# Minibinder variants against an AsnC family transcriptional regulator

A phenylalanine on a β-strand is the landmark of this site on the target, an AsnC family transcriptional regulator from Hyphomicrobiales. Side chains from two helices of a 90-residue minibinder gather around its ring, and the interface continues along the strand and onto a neighbouring target helix. All structures and effects on binding here are a prediction model's estimates, not measurements.

Target sequence: MKLDRTDIRILAELQKNARITNVELAELVNLSPSPCLMRVKRLQAEGFITGYSAQIDMAKLGQTLTVFAEITLRNHSANSLAHFLEAVEKIEAVVECHLVSGGYDYLVKFVTVGVSEYQAIIDRLIELDIGIHKYFSFVILKSPIVKTQMRVENILNV

Starting binder sequence: GGFFRDVADELRRLFARVAGKLSDEARDRLTELFENAERALQAYERGESDDAERVRFLLAEFAANFVGFARTEIGNEEIVARTKAIINAL

Predicted complex (target, then binder):
Amino acid sequence: MKLDRTDIRILAELQKNARITNVELAELVNLSPSPCLMRVKRLQAEGFITGYSAQIDMAKLGQTLTVFAEITLRNHSANSLAHFLEAVEKIEAVVECHLVSGGYDYLVKFVTVGVSEYQAIIDRLIELDIGIHKYFSFVILKSPIVKTQMRVENILNV
Amino acid sequence: GGFFRDVADELRRLFARVAGKLSDEARDRLTELFENAERALQAYERGESDDAERVRFLLAEFAANFVGFARTEIGNEEIVARTKAIINAL
Repeated sequence: MKLDRTDIRILAELQKNARITNVELAELVNLSPSPCLMRVKRLQAEGFITGYSAQIDMAKLGQTLTVFAEITLRNHSANSLAHFLEAVEKIEAVVECHLVSGGYDYLVKFVTVGVSEYQAIIDRLIELDIGIHKYFSFVILKSPIVKTQMRVENILNV
Repeated sequence: GGFFRDVADELRRLFARVAGKLSDEARDRLTELFENAERALQAYERGESDDAERVRFLLAEFAANFVGFARTEIGNEEIVARTKAIINAL
């Protein structure tokens, strides 16, 4: 499906405020409410809008520890990669897992309550014998800038 | 003196005991991490910094990586257990 300028504006406004009403959204994008709603439903049905969620300031709730781990597997076969990902997917503290092109295989982002929880998770991963050859941990001291997504307008040339 | 200095001193002693058994890469990375933690701790001890959390995180970063290398390169269960105990105290 090819997006037109109005579709892009709808996506951009929803990216800014997902709680916007359909009437307010329609006004912002110069549509009447019915055509606006139809466009939003189509964008959802076609998978351009994948979900909605609240952003929570976790620091106000308590201390967290963020760790990026460089993980190298012993074996790079498709079966070994799938086995690793199946195990990592089940760990709630793992919030990101990226296959990388560099000198290790995965960059994994953990968010835990403290260092003890992080260490326990790593211990579990090693005990599962899922092919981890080595790993190195970077404890994040501060995250002064965090943005959840690139702005829609930056990727589209319309 | 104090808690963070006691932690750093114990980590240094544990690291010194097994440094000769670690690969050059592991030893170099751990040395750099420890030096970063030591610099932050010294600034904190002199009153040049009041950032106790930075000291805690840098000591924890060293300890977590030390456990990793001690386990994967050496298999030294005593060092792993003692370092984990320090992590739990942090």

That phenylalanine is target F136, met by binder R29 and L33 from helix 2 and by N65 and F69 from helix 3. Helix 3 also reaches target V139 and L141, and together with helix 4 it faces the target helix carrying V115, S116, Q119 and D123. Each candidate is compared with the parent sequence, meaning the best design up to that point. All mutations are in the binder.

## 1. R71I

Bearing the R71I mutation, the binder is predicted to bind the target far less strongly. In the parent sequence, R71 on helix 3 forms a salt bridge with target D123. Isoleucine has neither the charge nor the reach for this, which may be why the candidate cannot be placed reliably on the target. R71 stays.

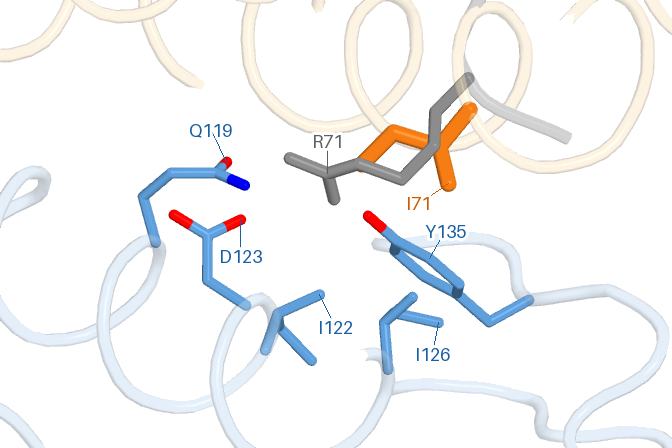
R71I beside target Q119, D123 and I126, with the old side chain in gray, the new one in orange and target residues in blue. These views use one predicted model apiece and draw its polar contacts as dashes; the text counts only contacts that most of the models share.

## 2. N65L

What N65L does to predicted binding, relative to the parent sequence, is reduce it sharply. N65 on helix 3 rests against target F136 and S137 and hydrogen bonds to the S137 backbone. Leucine is similar in size, but its side chain cannot make that bond, and no dependable binding arrangement emerges. The amide seems to matter, and N65 is retained.

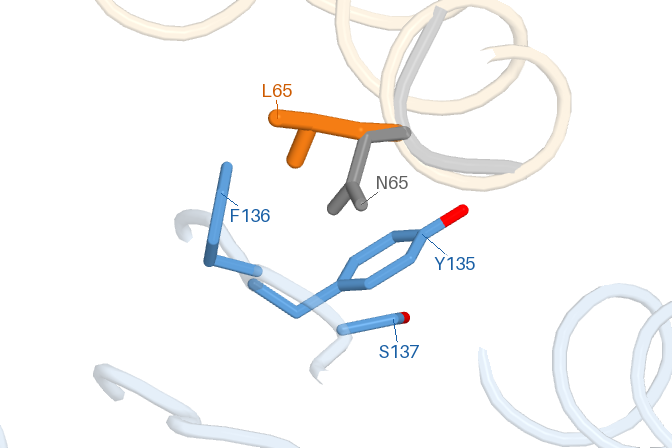
N65L laid onto the parent's pose, near target Y135, F136 and S137.

## 3. E61L

The read on E61L is a large predicted loss in affinity. E61, a turn away from binder N65, touches target V139 and hydrogen bonds to its backbone. With leucine, the binder's position becomes uncertain. A polar link to the strand plausibly helps hold helix 3 in register, and the mutation is dropped.

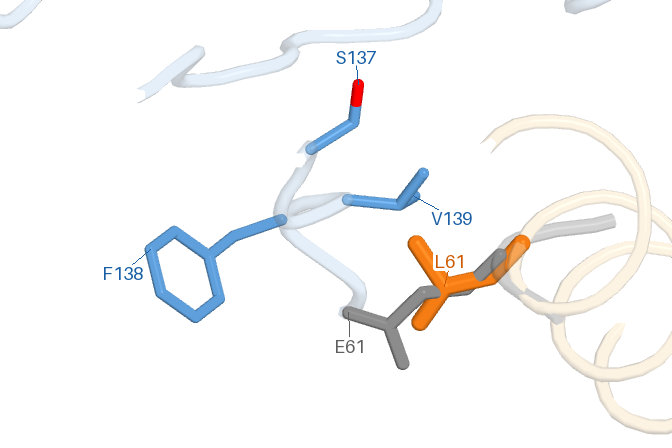
E61L alongside target S137, F138 and V139.

## 4. R29L and L58K

The expectation is that R29L with L58K weakens binding. R29 on helix 2 pairs with target E70 and lies against F136, while L58 on helix 3 meets target L141. The candidate has no trustworthy pose from which to read new contacts. Losing the salt bridge could hurt, as could putting a charge beside a hydrophobic residue, but the effects cannot be separated. Neither mutation is kept.

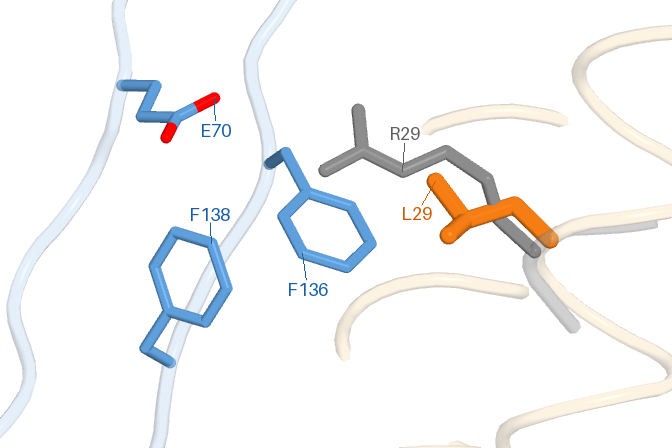
R29L with target E70, F136 and F138.

## 5. R54W and N65H

Introducing R54W and N65H gives much looser binding in the model. Both sit on helix 3, where R54 only grazes target L141 and N65 bonds to the backbone of target S137. The mutated binder finds no convincing placement. Histidine may fail to reproduce asparagine's bonding geometry, which would agree with N65L, though the bulky tryptophan could also contribute. The parent sequence stands.

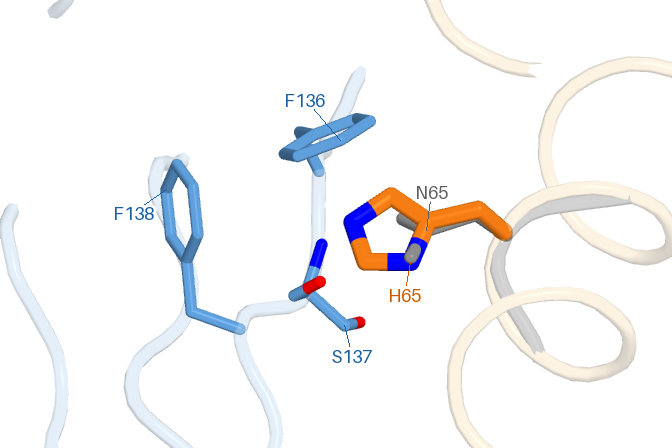
N65H superimposed on the parent's pose, beside target F136, S137 and F138.

## 6. R29H and N88L

With R29H and N88L, the binder is predicted to bind with about the same strength. H29 gives up the salt bridge to target E70 but lies against both F136 and F138. On helix 4, L88 loses the hydrogen bond to target S116 and hardly reaches it. Binder E25 also gains contact with target F136 as N65 loses it. The two polar interactions appear dispensable here, although the new packing may compensate for them. The pair is not carried forward.

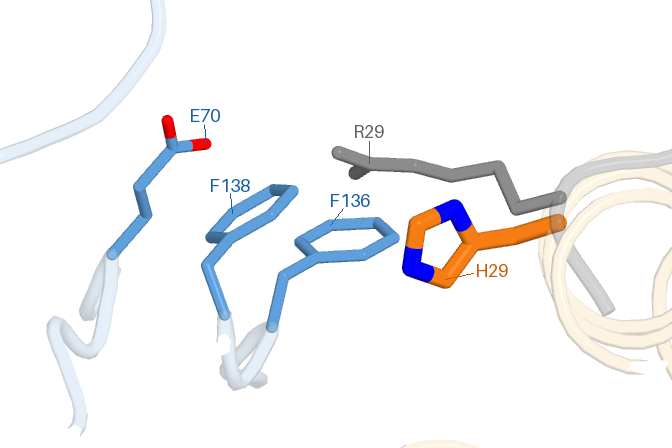
R29H among target E70, F136 and F138.

## 7. N88M

What N88M does to computed binding is essentially nothing. Methionine replaces the hydrogen bond to target S116 with simple packing against the same residue. This suggests that the end of helix 4 does not depend on that bond. The parent sequence keeps N88.

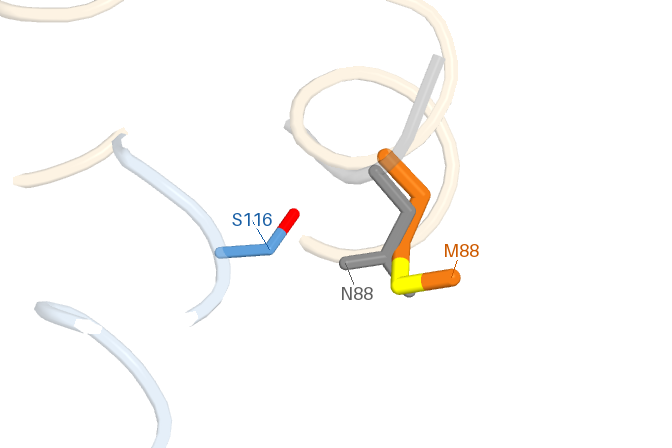
N88M next to target S116.

## 8. L58I

The model's read on L58I is probably no real difference in affinity. Leucine and isoleucine both contact target L141 from helix 3. This loop residue seems content with either branching pattern in its hydrophobic partner, and L58 remains.

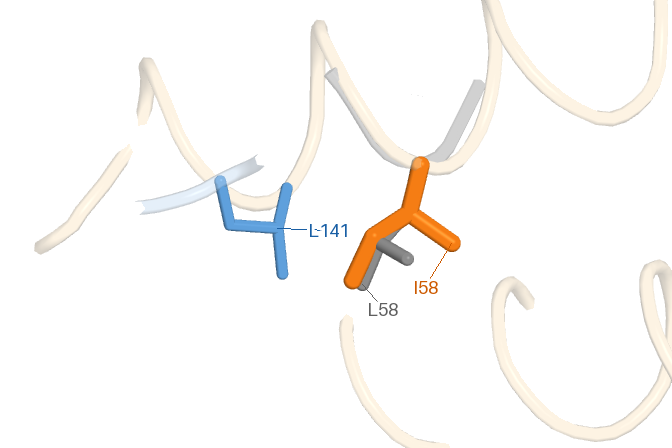
L58I facing target L141.

## 9. F57L

The prediction is that F57L strengthens binding. F57 on helix 3 sits against target L65, V139 and L141, whereas leucine keeps V139 and L141 and lets go of L65. The contacts alone do not explain the gain, though a smaller hydrophobic side chain may settle more easily on this patch. F57L enters the parent sequence.

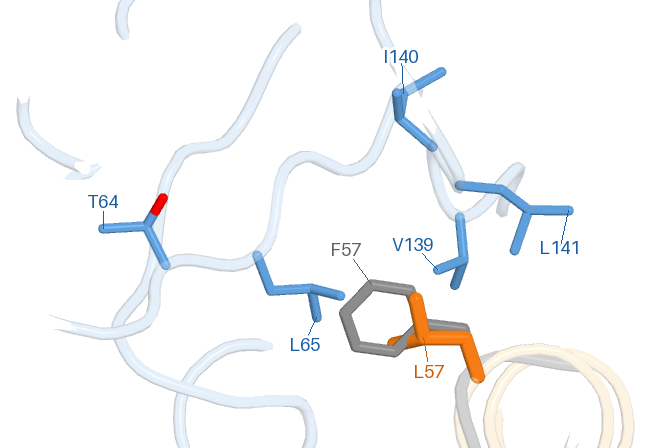
F57L with target L65, V139 and L141.

## 10. T72S

If we introduce T72S, modelled binding holds steady. T72 on helix 3 only brushes target H133, and serine does likewise. Threonine's extra methyl group apparently adds little at this edge of the interface. The mutation is not adopted.

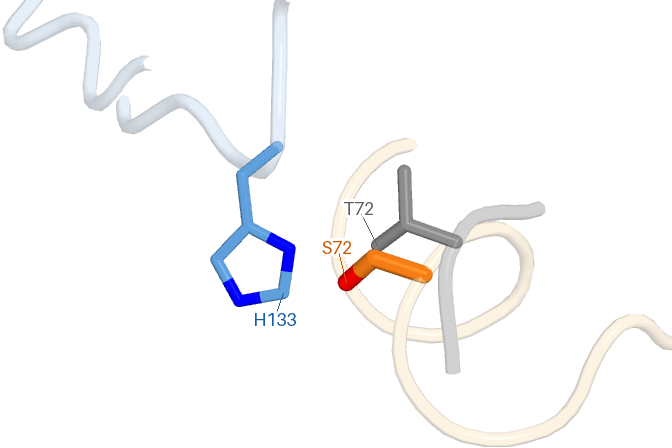
T72S near target H133.

## 11. F66L and N88D

Carrying F66L and N88D, the binder is expected to bind more strongly. Position 66 on helix 3 has no consistent target contact with either side chain, and D88 preserves the hydrogen bond to target S116. Elsewhere, binder T72 now settles against target K134 and Y135.

Leucine might alter how helix 3 sits within the binder, or aspartate's charge might make it a better partner for the serine. Neither is tested alone, so the credit belongs to the pair, and both join the parent sequence.

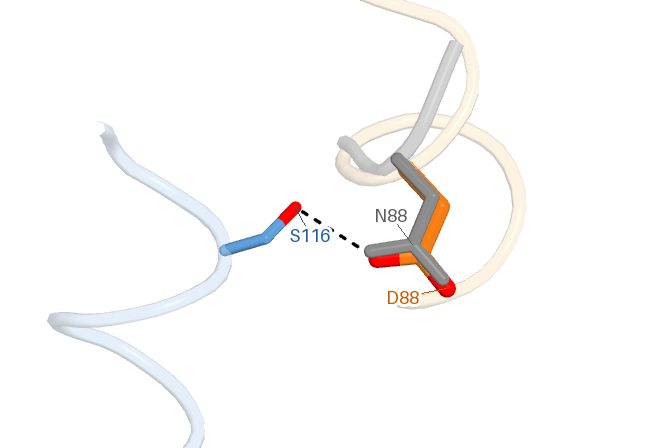
N88D beside target S116.

## 12. V67A

The predicted effect of V67A is to reduce binding. V67 on helix 3 leans on target Q119, which the shorter alanine scarcely reaches. Glutamine's methylene groups offer a surface for nonpolar packing, and leaving them uncovered is a likely cost. V67 stays.

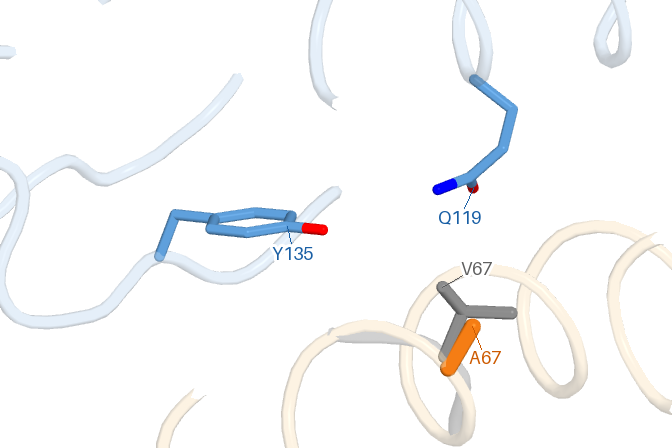
V67A with target Q119 and Y135.

## 13. I87E

For I87E, the computed result is a probable loss in affinity. I87 on helix 4 contacts target V115. Glutamate still touches V115 and also meets target Q119, forming a hydrogen bond with it. However, binder A60 loses its contact with V115, and binder K84 its contact with Q119. The new bond apparently does not repay the lost packing and the cost of placing a charge beside valine. I87 is retained.

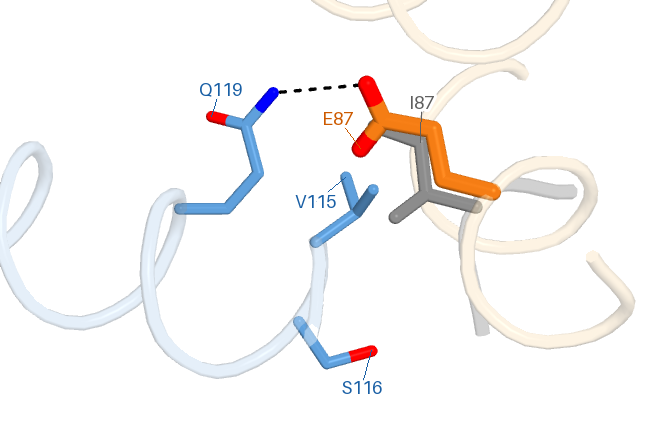
I87E near target V115, S116 and Q119.

## 14. A64F

A64F is expected to strengthen binding. A64 on helix 3 makes only a glancing contact with target Q119. Phenylalanine extends to target L65, V115, Y118 and V139, a largely hydrophobic patch spanning the helix and strands. The ring probably fills space that alanine leaves empty and shields it from water. A64F becomes part of the parent sequence.

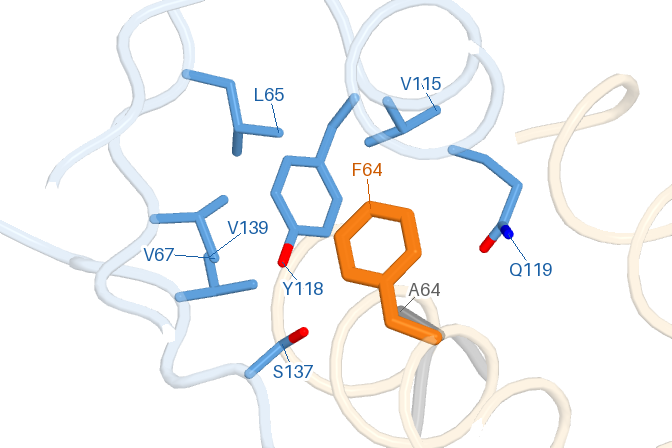
A64F among target L65, V115, Y118 and V139.

## 15. E61F

Introducing E61F leads to looser predicted binding. The new ring contacts target L65, V67, V115, Y118, S137 and V139, but the hydrogen bond to the V139 backbone is gone. Binder F64 trades target L65, V115 and V139 for Q119 and I122, while binder L57 picks up target L65.

The two rings appear to compete for one patch. Taken with E61L, this suggests that hydrophobic contact does not make up for the backbone bond at position 61, and glutamate stays.

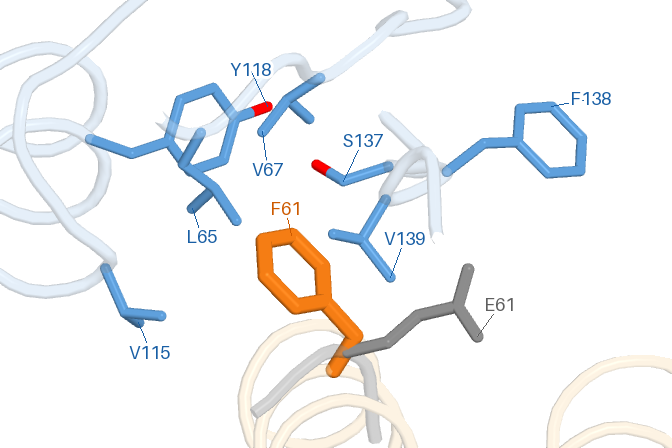
E61F with target L65, V67, V115, Y118, S137 and V139.

## 16. F64L

Bearing F64L, the binder has roughly unchanged predicted affinity. Leucine holds on to target V115 and Y118 and adds Q119, but no longer reaches L65 or V139. Binder R71 also loses its packing against target I126. Covering V115 and Y118 may be the main benefit over alanine, with no strict need for an aromatic ring. F64 remains in the parent sequence.

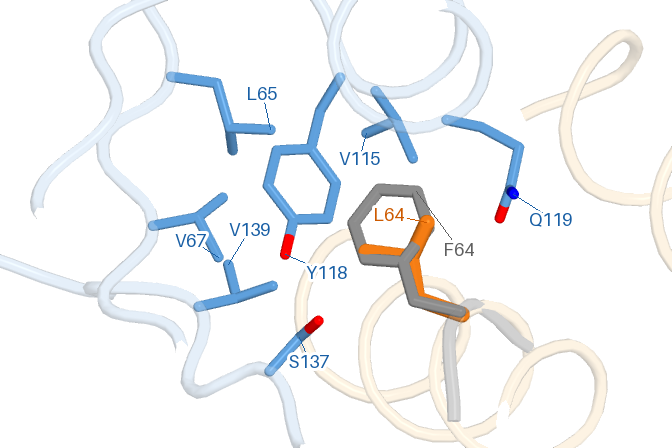
F64L among target L65, V115, Y118, Q119 and V139.

## 17. D88T

Relative to the parent sequence, D88T does essentially nothing to modelled binding. Threonine loses the hydrogen bond to target S116 and only skims that residue. As with leucine and methionine here, giving up the bond seems to cost little, which cautions against crediting aspartate alone for candidate 11. D88 is kept.

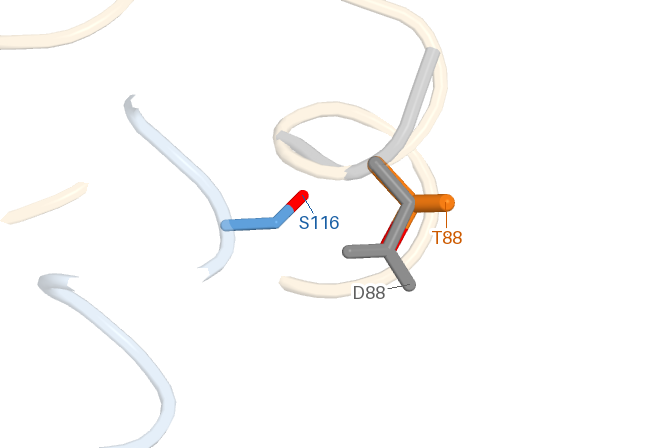
D88T next to target S116.

## 18. L33I

The read on L33I is probably no real change in computed affinity. Either side chain lies against target F136 from helix 2, although binder A60 loses touch with target V115 in this candidate. The ring seems to accept both aliphatic shapes, and L33 stays.

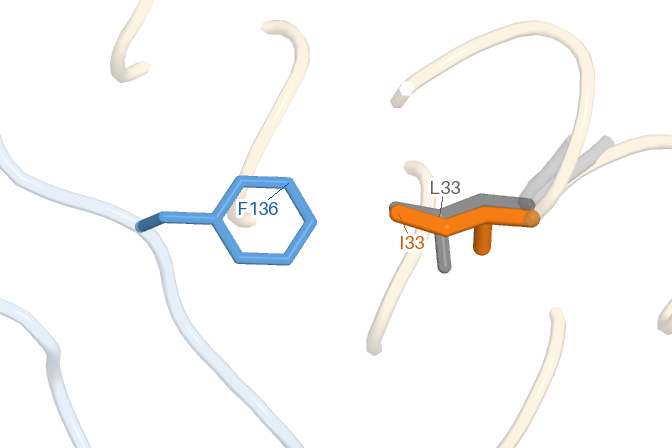
L33I beside target F136.

## The resulting design

The best design overall is candidate 14, which carries F57L, A64F, F66L and N88D. It is predicted to bind far better than the starting binder, and its interface is modelled with confidence.

Final binder sequence: GGFFRDVADELRRLFARVAGKLSDEARDRLTELFENAERALQAYERGESDDAERVRLLLAEFAFNLVGFARTEIGNEEIVARTKAIIDAL

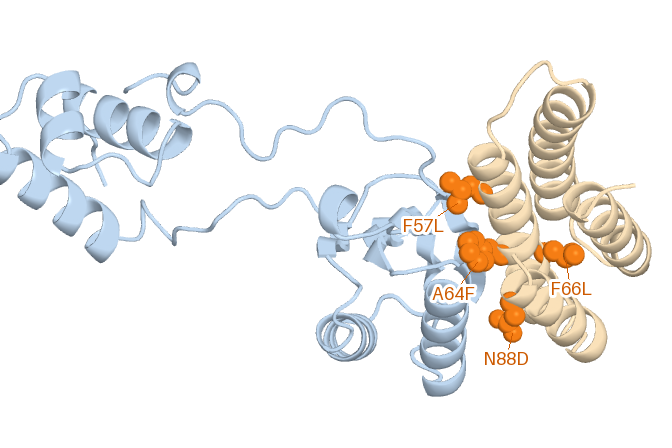
The whole final complex, with the target in pale blue, the binder in pale orange and the side chains that differ from the start as orange spheres.

## What this target wants from a binder

The predictions favor a helix 3 with well-placed polar side chains: E61 and N65 to bond with the target backbone at V139 and S137, and R71 to pair with target D123. Among these, they favor a substantial hydrophobic residue at binder position 64, either phenylalanine or leucine, against target V115 and Y118. Leucine is preferred to phenylalanine at position 57, while binder V67 and I87 supply useful packing against target Q119 and V115. Binder L66 and D88 are supported only as a pair.

Binder R29, L33, N65 and F69 cover target F136, with some latitude at position 33. The predictions tolerate isoleucine there and at 58, serine at 72, and several kinds of side chain at 88. They disfavor hydrophobic replacements at 61, 65 and 71, trimming position 67 to alanine, and a negative charge at 87. Added contacts do not ensure better predicted binding, especially when they come at the expense of a backbone hydrogen bond or a neighbour's packing.